# Nanobody design against a BON domain-containing protein

The target is a BON domain-containing protein from Actinomycetes.

Target sequence: MSDAVTYEIRIQGRLGDRWAAWFDGMEIVATDDGTTLIRGRIADQAALHGLIQKVRDLGLPLLSVTRTDTPTPTGPTS

Starting nanobody, numbered sequentially along the chain: DVQLVESGGGLVQAGGSLRLSCAASGFPFSNALLYWGRQAPGKGREWVSGIGVKGGYTAYASSVKGRFTISRDNAKNTLYLQMNNLKPEDTALYYCAKPDFYSDEDDYWGQGTQVTVSS

Predicted starting complex, target first:
């Protein structure tokens, strides 16, 4: 398996961070333009396709899927 | 008009089981994402479990994973929550809900059904 890669998925609609469990704890950022970013590390292509299916099951338009080389934050300062 | 009516709550001993039902109307049920939430006395609402529109994808809060199972019957416009191995901390008013992803207003949720778990 390749190393995990950070993805950012943008969808139409506003999701609060209470939906993190739906996305296996990925970061959820609602933006002022009525869209939501879902961002985090994804282990492989099967995991990516699973995430896209979870987006599809929301019933909201998928706007973009972007691979990023930017390191995902490891969490809040402890 | 979106309507969500919960039932199946009650008093149960720790370790016991209950199945909650949510009768839904006023929207295309089979095209809607739905979820269960709960609110314990003196606490905010907690997201418990959700189920997707088409593939039956489900997700659970870590506190209930492995004990609760969400399901839907699209022919009956009904959402279910099977709750096993209940604990006193599961005591709460349980709501089914339809999210509102397009407005600043709160989600649609029902009146709730009370679940009380005695030790």
């Amino acid at each position: 398996m390749s190393d995990a890669v950070t993805y950012e998925i943008r969808i139409q609609g506003r999701l609060g961070d209470r939906w993190a469990a739906w996305f296996d704890g990925m970061e959820i950022v609602a933006t002022d333009d009525g869209t939501t970013l879902i961002r985090g590390r994804i282990a492989d292509q099967a995991a990516l396709h699973g995430l896209i299916q979870k987006v599809r099951d929301l019933g909201l338009p998928l706007l973009s899927v972007t691979r990023t080389d930017t390191p995902t934050p490891t969490g809040p300062t402890s | 008009d979106v309507q969500l009516v919960e039932s199946g709550g009650g008093l149960v001993q720790a370790g016991g089981s209950l199945r909650l039902s949510c009768a839904a109307s006023g929207f295309p049920f089979s095209n809607a994402l739905l979820y269960w939430g709960r609110q314990a006395p003196g606490k905010g609402r907690e997201w418990v479990s959700g189920i997707g529109v088409k593939g039956g994808y489900t997700a659970y809060a870590s506190s209930v994973k492995g004990r609760f199972t969400i399901s839907r019957d699209n022919a009956k416009n009904t959402l279910y929550l099977q709750m096993n191995n209940l604990k006193p901390e599961d005591t709460a008013l349980y709501y089914c809900a339809k999210p509102d992803f397009y407005s600043d207003e709160d989600d649609y949720w029902g009146q709730g059904t009370q679940v009380t778990v005695s030790s």

All structures and changes in binding reported here are computed, not measured.

## Round 1

Replacing binder Leu33 with Ile probably leaves predicted binding just as tight. In CDR1, Leu33 rests against target Trp19, Trp22 and Leu58. Ile gives up Trp22, and binder Tyr102 loses target Leu60, but the remaining hydrophobic contact seems sufficient. The starting design stays the reference.

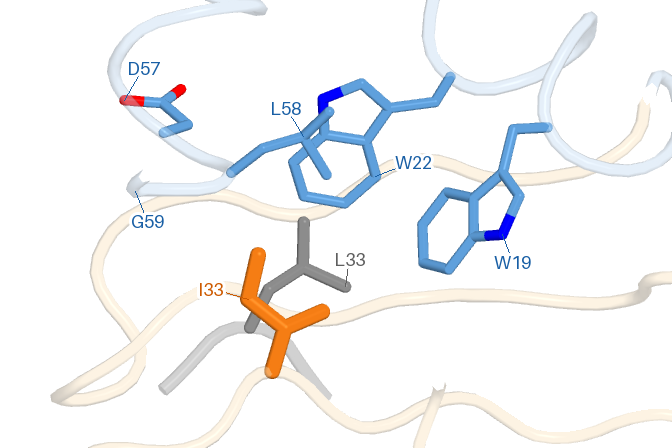
Leu33 to Ile, with the old side chain gray, the new one orange, and target residues including Trp19, Trp22 and Leu58 blue. The close-ups each come from a single predicted structure, whose polar contacts are dashed; the text counts only contacts that most of the models share.

## Round 2

The variant with Leu33 to Phe, Phe101 to Leu and Tyr102 to Phe loses predicted affinity and is dropped. Besides altering CDR1, it changes CDR3, where Phe101 covers target Leu15, Trp19 and Leu60, and Tyr102 also meets Leu60. The variant cannot be placed reliably on the target, so contacts cannot explain the loss.

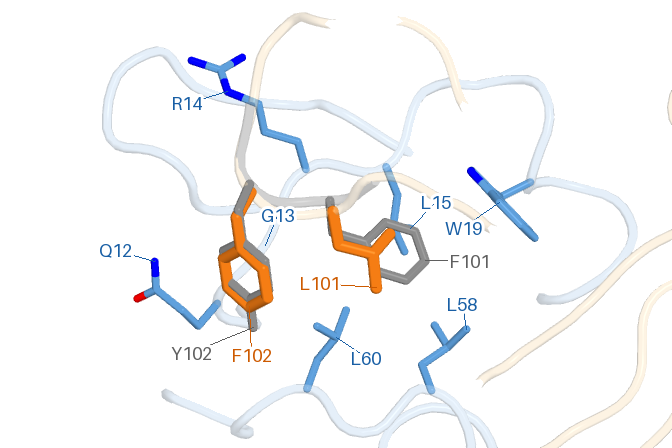
Phe101 to Leu and Tyr102 to Phe near target Leu15, Trp19 and Leu60.

## Round 3

If Gly55 to Asn goes ahead, the variant is expected to match the reference. Neither residue at this CDR2 position holds a lasting contact with the target, so the added amide apparently finds no partner. Gly55 stays.

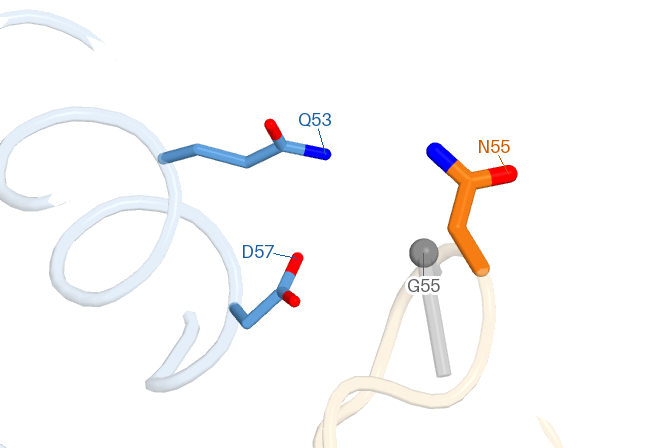
Gly55 to Asn near target Gln53 and Asp57.

## Round 4

For Ile51 to Trp, predicted binding is steady. Both side chains at this CDR2 position only graze target Trp22, suggesting that the large ring adds little to the interface. Binder Val53 picks up target Leu58 and Gly59 without evident benefit, and Ile51 stays.

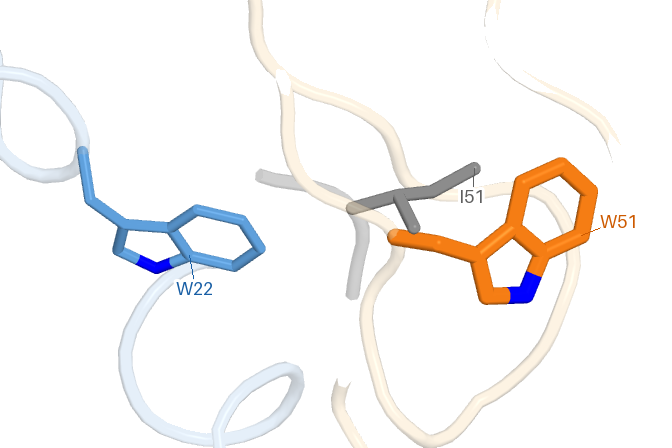
Ile51 to Trp near target Trp22.

## Round 5

Phe101 to Ile probably leaves the modelled binder holding the target as tightly as before. Ile keeps the backbone hydrogen bond with target Arg14 and contact with Leu60, but loses Leu15 and Trp19. Binder Leu33 and Tyr102 also lose target Trp22 and Leu60, respectively. A new hydrogen bond from binder Tyr35 to target Arg18 may compensate. Phe101 stays.

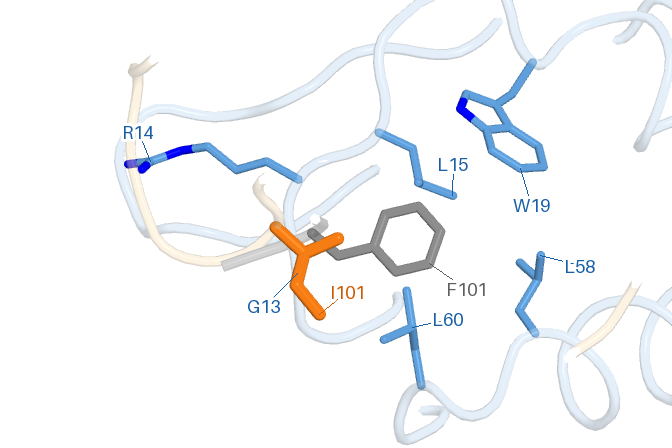
Phe101 to Ile near target Arg14, Leu15, Trp19 and Leu60.

## Round 6

The variant with Leu33 to Gly, Asp100 to Tyr and Asp107 to Gln loses computed affinity and is set aside. It removes a hydrophobic CDR1 side chain and the CDR3 charge that pairs Asp107 with target Arg18, whereas Asp100 only brushes target Arg14. Either removal could matter, but there is no dependable model of the new complex.

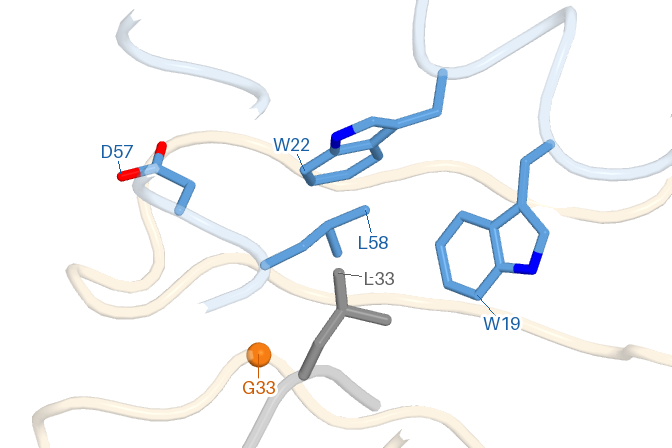
Leu33 to Gly near target Trp19, Trp22 and Leu58.

## Round 7

If Gly50 to His, Tyr102 to Arg and Asp107 to Pro go ahead, the reference is predicted to remain the better binder. His adds bulk where CDR2 skims target Trp22, Arg puts a charge beside target Leu60, and Pro cannot form the salt bridge to target Arg18. The variant's placement is uncertain, leaving the cause unresolved. None is kept.

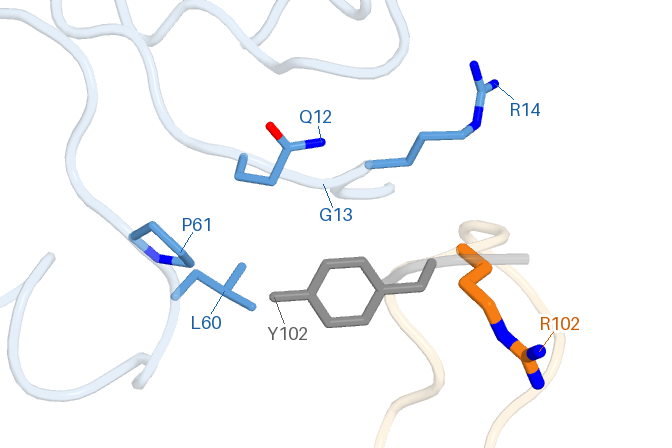
Tyr102 to Arg near target Gln12, Gly13, Arg14 and Leu60.

## Round 8

For binder Tyr57 to His, computed binding is about level. The CDR2 tyrosine lies against target Gln53, Lys54 and Asp57. His trades Gln53 for Trp22 and adds a backbone-mediated hydrogen bond with target Asp57. The smaller ring seems an even exchange, and Tyr57 stays.

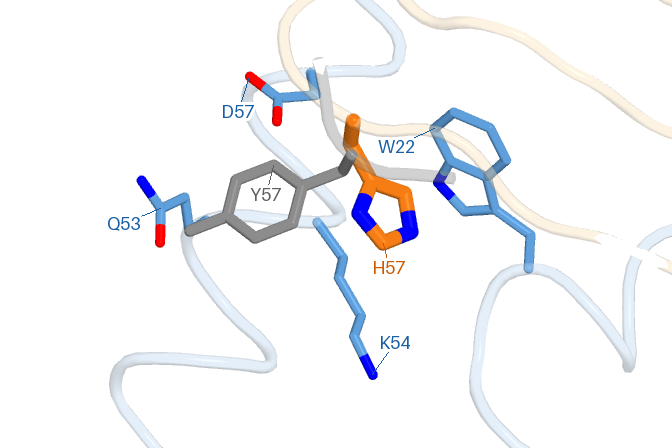
Binder Tyr57 to His near target Trp22, Gln53, Lys54 and Asp57.

## Round 9

Gly52 to Ser probably tightens binding, according to the prediction. The CDR2 glycine hardly reaches target Trp22 and Asp57, while Ser settles against both, plausibly filling a small gap. Binder Tyr57 loses target Gln53 but gains a hydrogen bond to the backbone of target Trp22. The Ser52 variant becomes the reference.

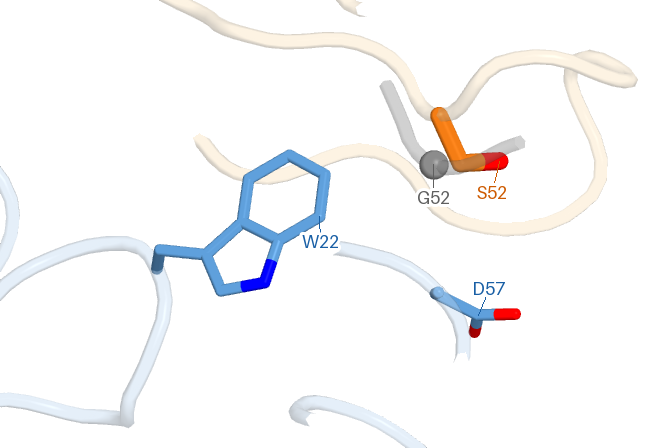
Gly52 to Ser near target Trp22 and Asp57.

## Round 10

The Gly55 to Thr variant keeps its predicted affinity. Unlike Gly, Thr forms a hydrogen bond to target Asp57. Binder Ser52 gains a bond to that residue's backbone but stops packing against it, so the changes may offset each other. The reference is unchanged.

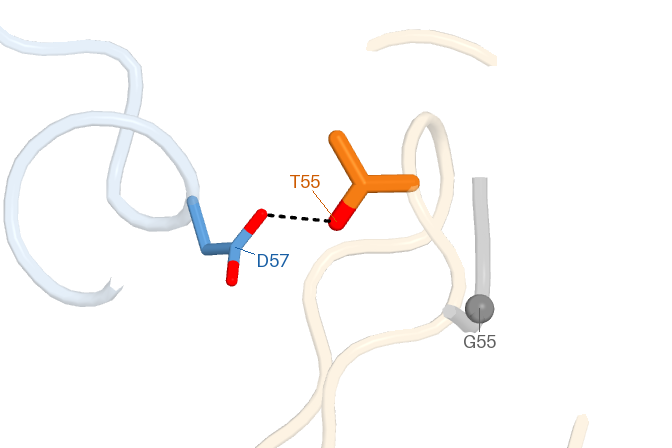
Gly55 to Thr near target Asp57, with the old binder laid onto the new pose.

## Round 11

If Leu33 to Asn, Pro99 to Ser and Asp107 to Ser go ahead, the reference is expected to be the better binder by far. Leu33 and CDR3 Pro99 both contact target Trp19, and Asp107 pairs with target Arg18. Losing nonpolar surface and a charge together could be costly, though no trustworthy structure of the complex emerges to test this. All are discarded.

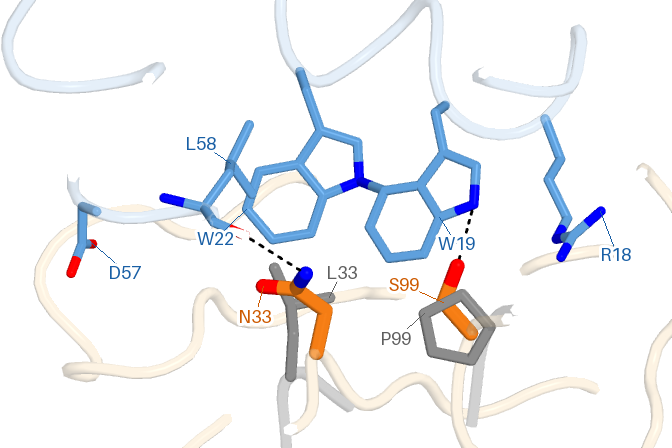
Leu33 to Asn and Pro99 to Ser near target Arg18, Trp19, Trp22 and Leu58.

## Round 12

For binder Tyr57 to Arg, predicted binding is lower. Arg retains contact with target Trp22, Lys54 and Asp57, adding a salt bridge to that aspartate and a hydrogen bond to target Gln53. However, it loses the bond to the Trp22 backbone and brings positive charge close to Lys54. These costs may outweigh the gains, and the reference stands.

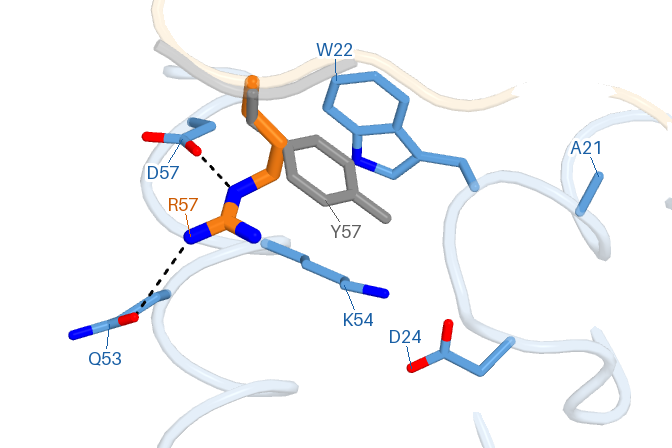
Binder Tyr57 to Arg near target Trp22, Gln53, Lys54 and Asp57.

## Round 13

Together, Leu33 to Val, Tyr57 to Arg and Tyr102 to Phe probably make modelled binding tighter. Val33 keeps target Trp19 and Leu58 but releases Trp22. Arg57 again pairs with target Asp57, close to the like charge of Lys54. Phe102 adds target Gln12 to the tyrosine's contacts with Gly13 and Leu60.

Since Arg57 alone is unfavorable, the benefit presumably comes from one or both of the other replacements, or from how they combine with it. All three enter the reference.

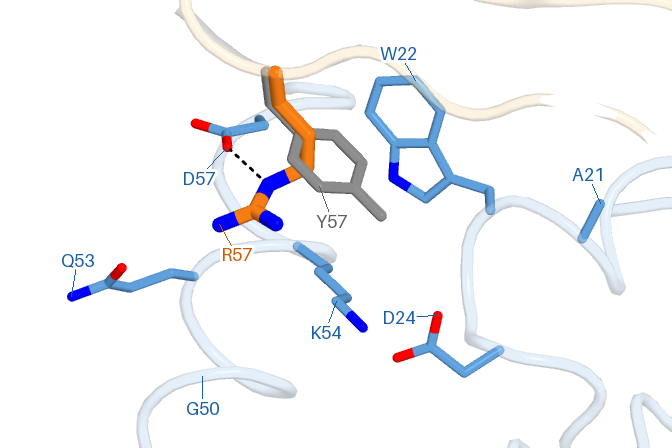
Binder Tyr57 to Arg with target residues including Trp22, Lys54 and Asp57.

## Round 14

The Arg57 to Val variant of the binder loses predicted affinity. Val still touches target Trp22 and Asp57, but the salt bridge and the contact with target Lys54 are gone. Relief from charge repulsion apparently does not repay the loss of reach and polar interaction. Arg57 stays.

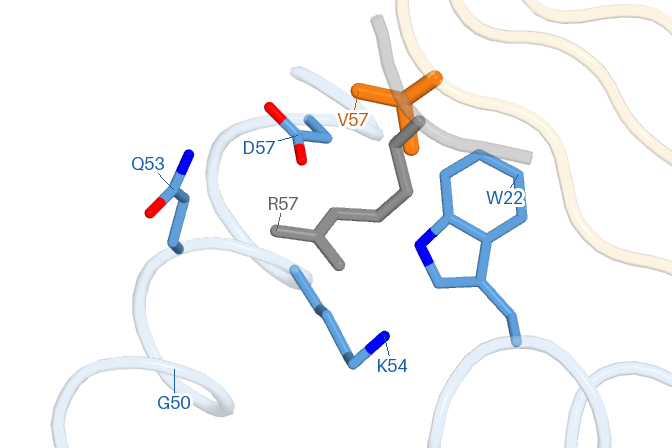
Binder Arg57 to Val near target Trp22, Lys54 and Asp57.

## Round 15

If Val33 to Phe goes ahead, the reference is predicted to bind far better than the variant. Phe keeps target Trp19 and Leu58 and adds Trp22, while binder Phe101 also reaches Leu58. These contacts do not explain the loss. A rigid ring may crowd a site that accommodates Leu, Ile and Val. Val33 stays.

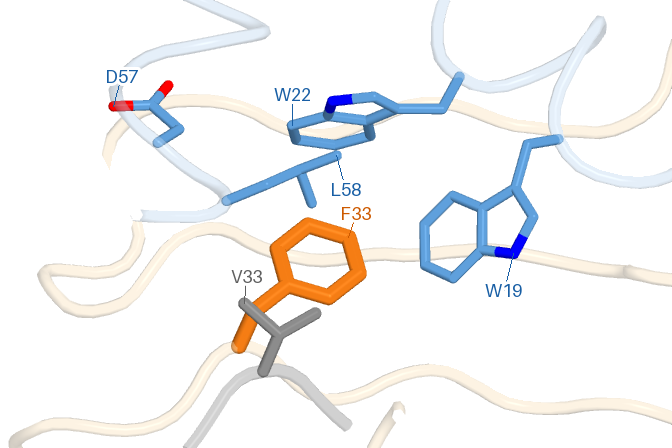
Val33 to Phe near target Trp19, Trp22 and Leu58.

## Round 16

For Gly55 to Thr, computed binding is higher. Where Gly has no stable contact, Thr both hydrogen-bonds to target Asp57 and rests against it. Binder Ser52 gains a bond to that residue's backbone, this time without giving up its packing. The fuller fit may explain the difference from round 10, which has other residues at binder positions 33, 57 and 102. Thr55 joins the reference.

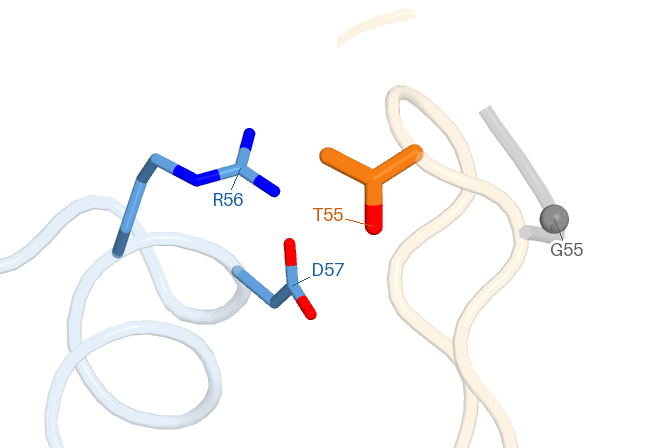
Gly55 to Thr near target Arg56 and Asp57, with the old binder laid onto the new pose.

## Round 17

Phe102 to Ser probably loosens predicted binding. The ring lies across target Gln12, Gly13 and Leu60, whereas Ser holds none of them and is likely too short and polar for this patch. Binder Phe101 gains target Leu58, but Ser52 loses its bond to the target backbone and Arg57 loses target Trp22. Phe102 stays.

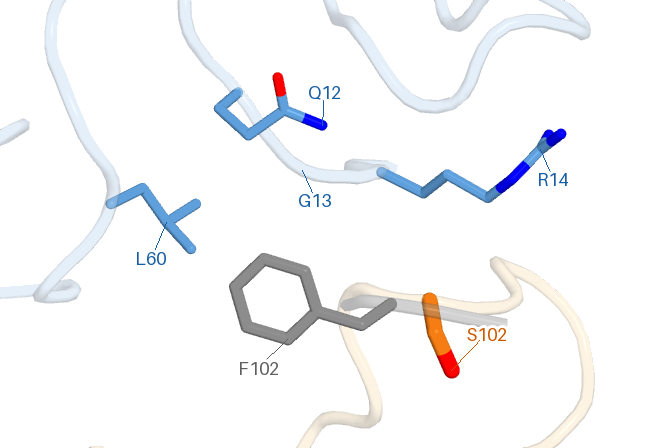
Phe102 to Ser near target Gln12, Gly13 and Leu60.

## Round 18

The Ser52 to His variant suffers a large loss of predicted affinity. His still contacts target Trp22 and Asp57, and a different hydrogen bond to Asp57 replaces the backbone one. However, binder Thr55 loses its hold on that aspartate, and binder Arg57 leaves Trp22. Despite new contacts elsewhere, the larger ring seems to disrupt its CDR2 neighbors. Ser52 stays.

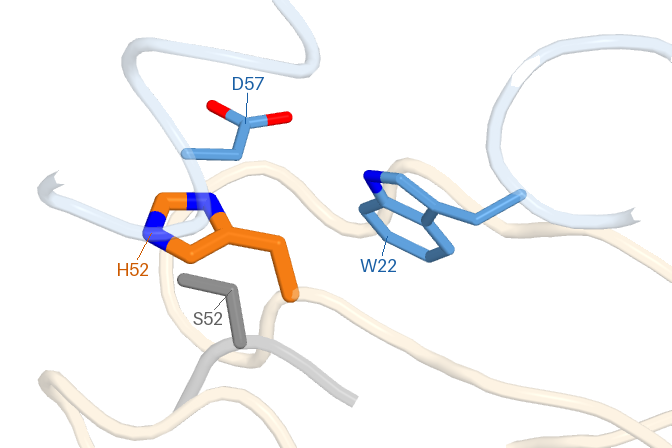
Ser52 to His near target Trp22 and Asp57.

## Round 19

If Gly50 to Ser, Ser52 to Ala and Phe102 to Val go ahead, the reference is expected to remain the stronger binder. Ser50 gains packing against target Trp19 and Trp22, while binder Trp47 loses Trp19. Ala52 keeps its packing but lacks the hydroxyl that bonds to the target backbone. Val102 leaves the ring's patch and only skims target Arg14. Their effects cannot be separated, and none is kept.

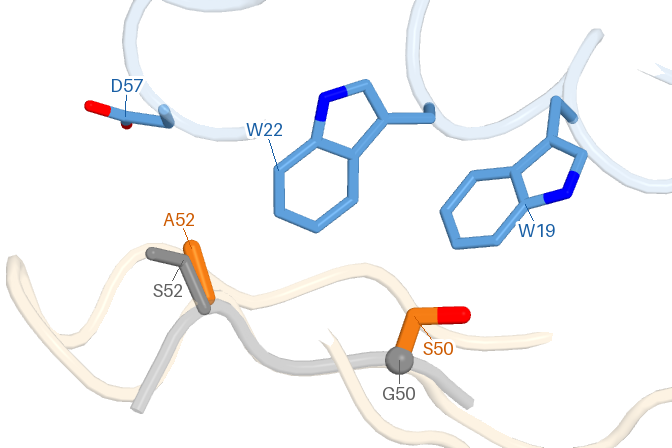
Ser52 to Ala and Gly50 to Ser near target Trp19, Trp22 and Asp57.

## Final design and what the target favors

The best design comes from round 16 and carries Leu33 to Val, Gly52 to Ser, Gly55 to Thr, Tyr57 to Arg and Tyr102 to Phe. It is predicted to bind far better than the starting nanobody, with moderate confidence in the modelled interface.

Final sequence: DVQLVESGGGLVQAGGSLRLSCAASGFPFSNAVLYWGRQAPGKGREWVSGISVKTGRTAYASSVKGRFTISRDNAKNTLYLQMNNLKPEDTALYYCAKPDFFSDEDDYWGQGTQVTVSS

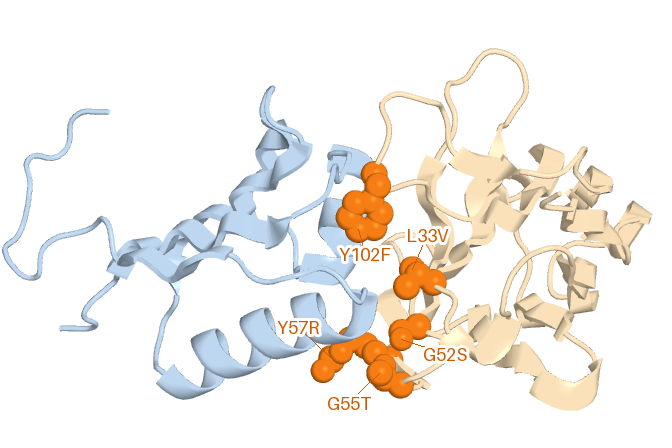
The whole final complex, with the target pale blue, the binder pale orange and side chains that differ from the start as orange spheres.

The predictions favor nonpolar cover over target Trp19, Trp22 and Leu58. An aliphatic residue suits binder position 33, supported by Tyr35, framework Trp47, Ala59 and Pro99. Near target Leu60, binder position 101 accepts hydrophobic Phe or Ile, while 102 does best with an aromatic ring.

Around target Asp57, they favor a small Ser at binder 52 and, in the final background, Thr at 55, both supplying hydrogen bonds. Binder 57 appears to need reach and a polar group: His matches Tyr and Arg beats Val, although Arg alone falls short of Tyr. Binder Asp104 and Asp107 pair with target Arg14 and Arg18 and seem worth keeping acidic, though neither is tested alone.

The predictions argue most strongly against bulky rings at binder 33 and 52. They also disfavor short side chains at 57 and 102, and combinations that strip away hydrophobic contact along with the charge at 107.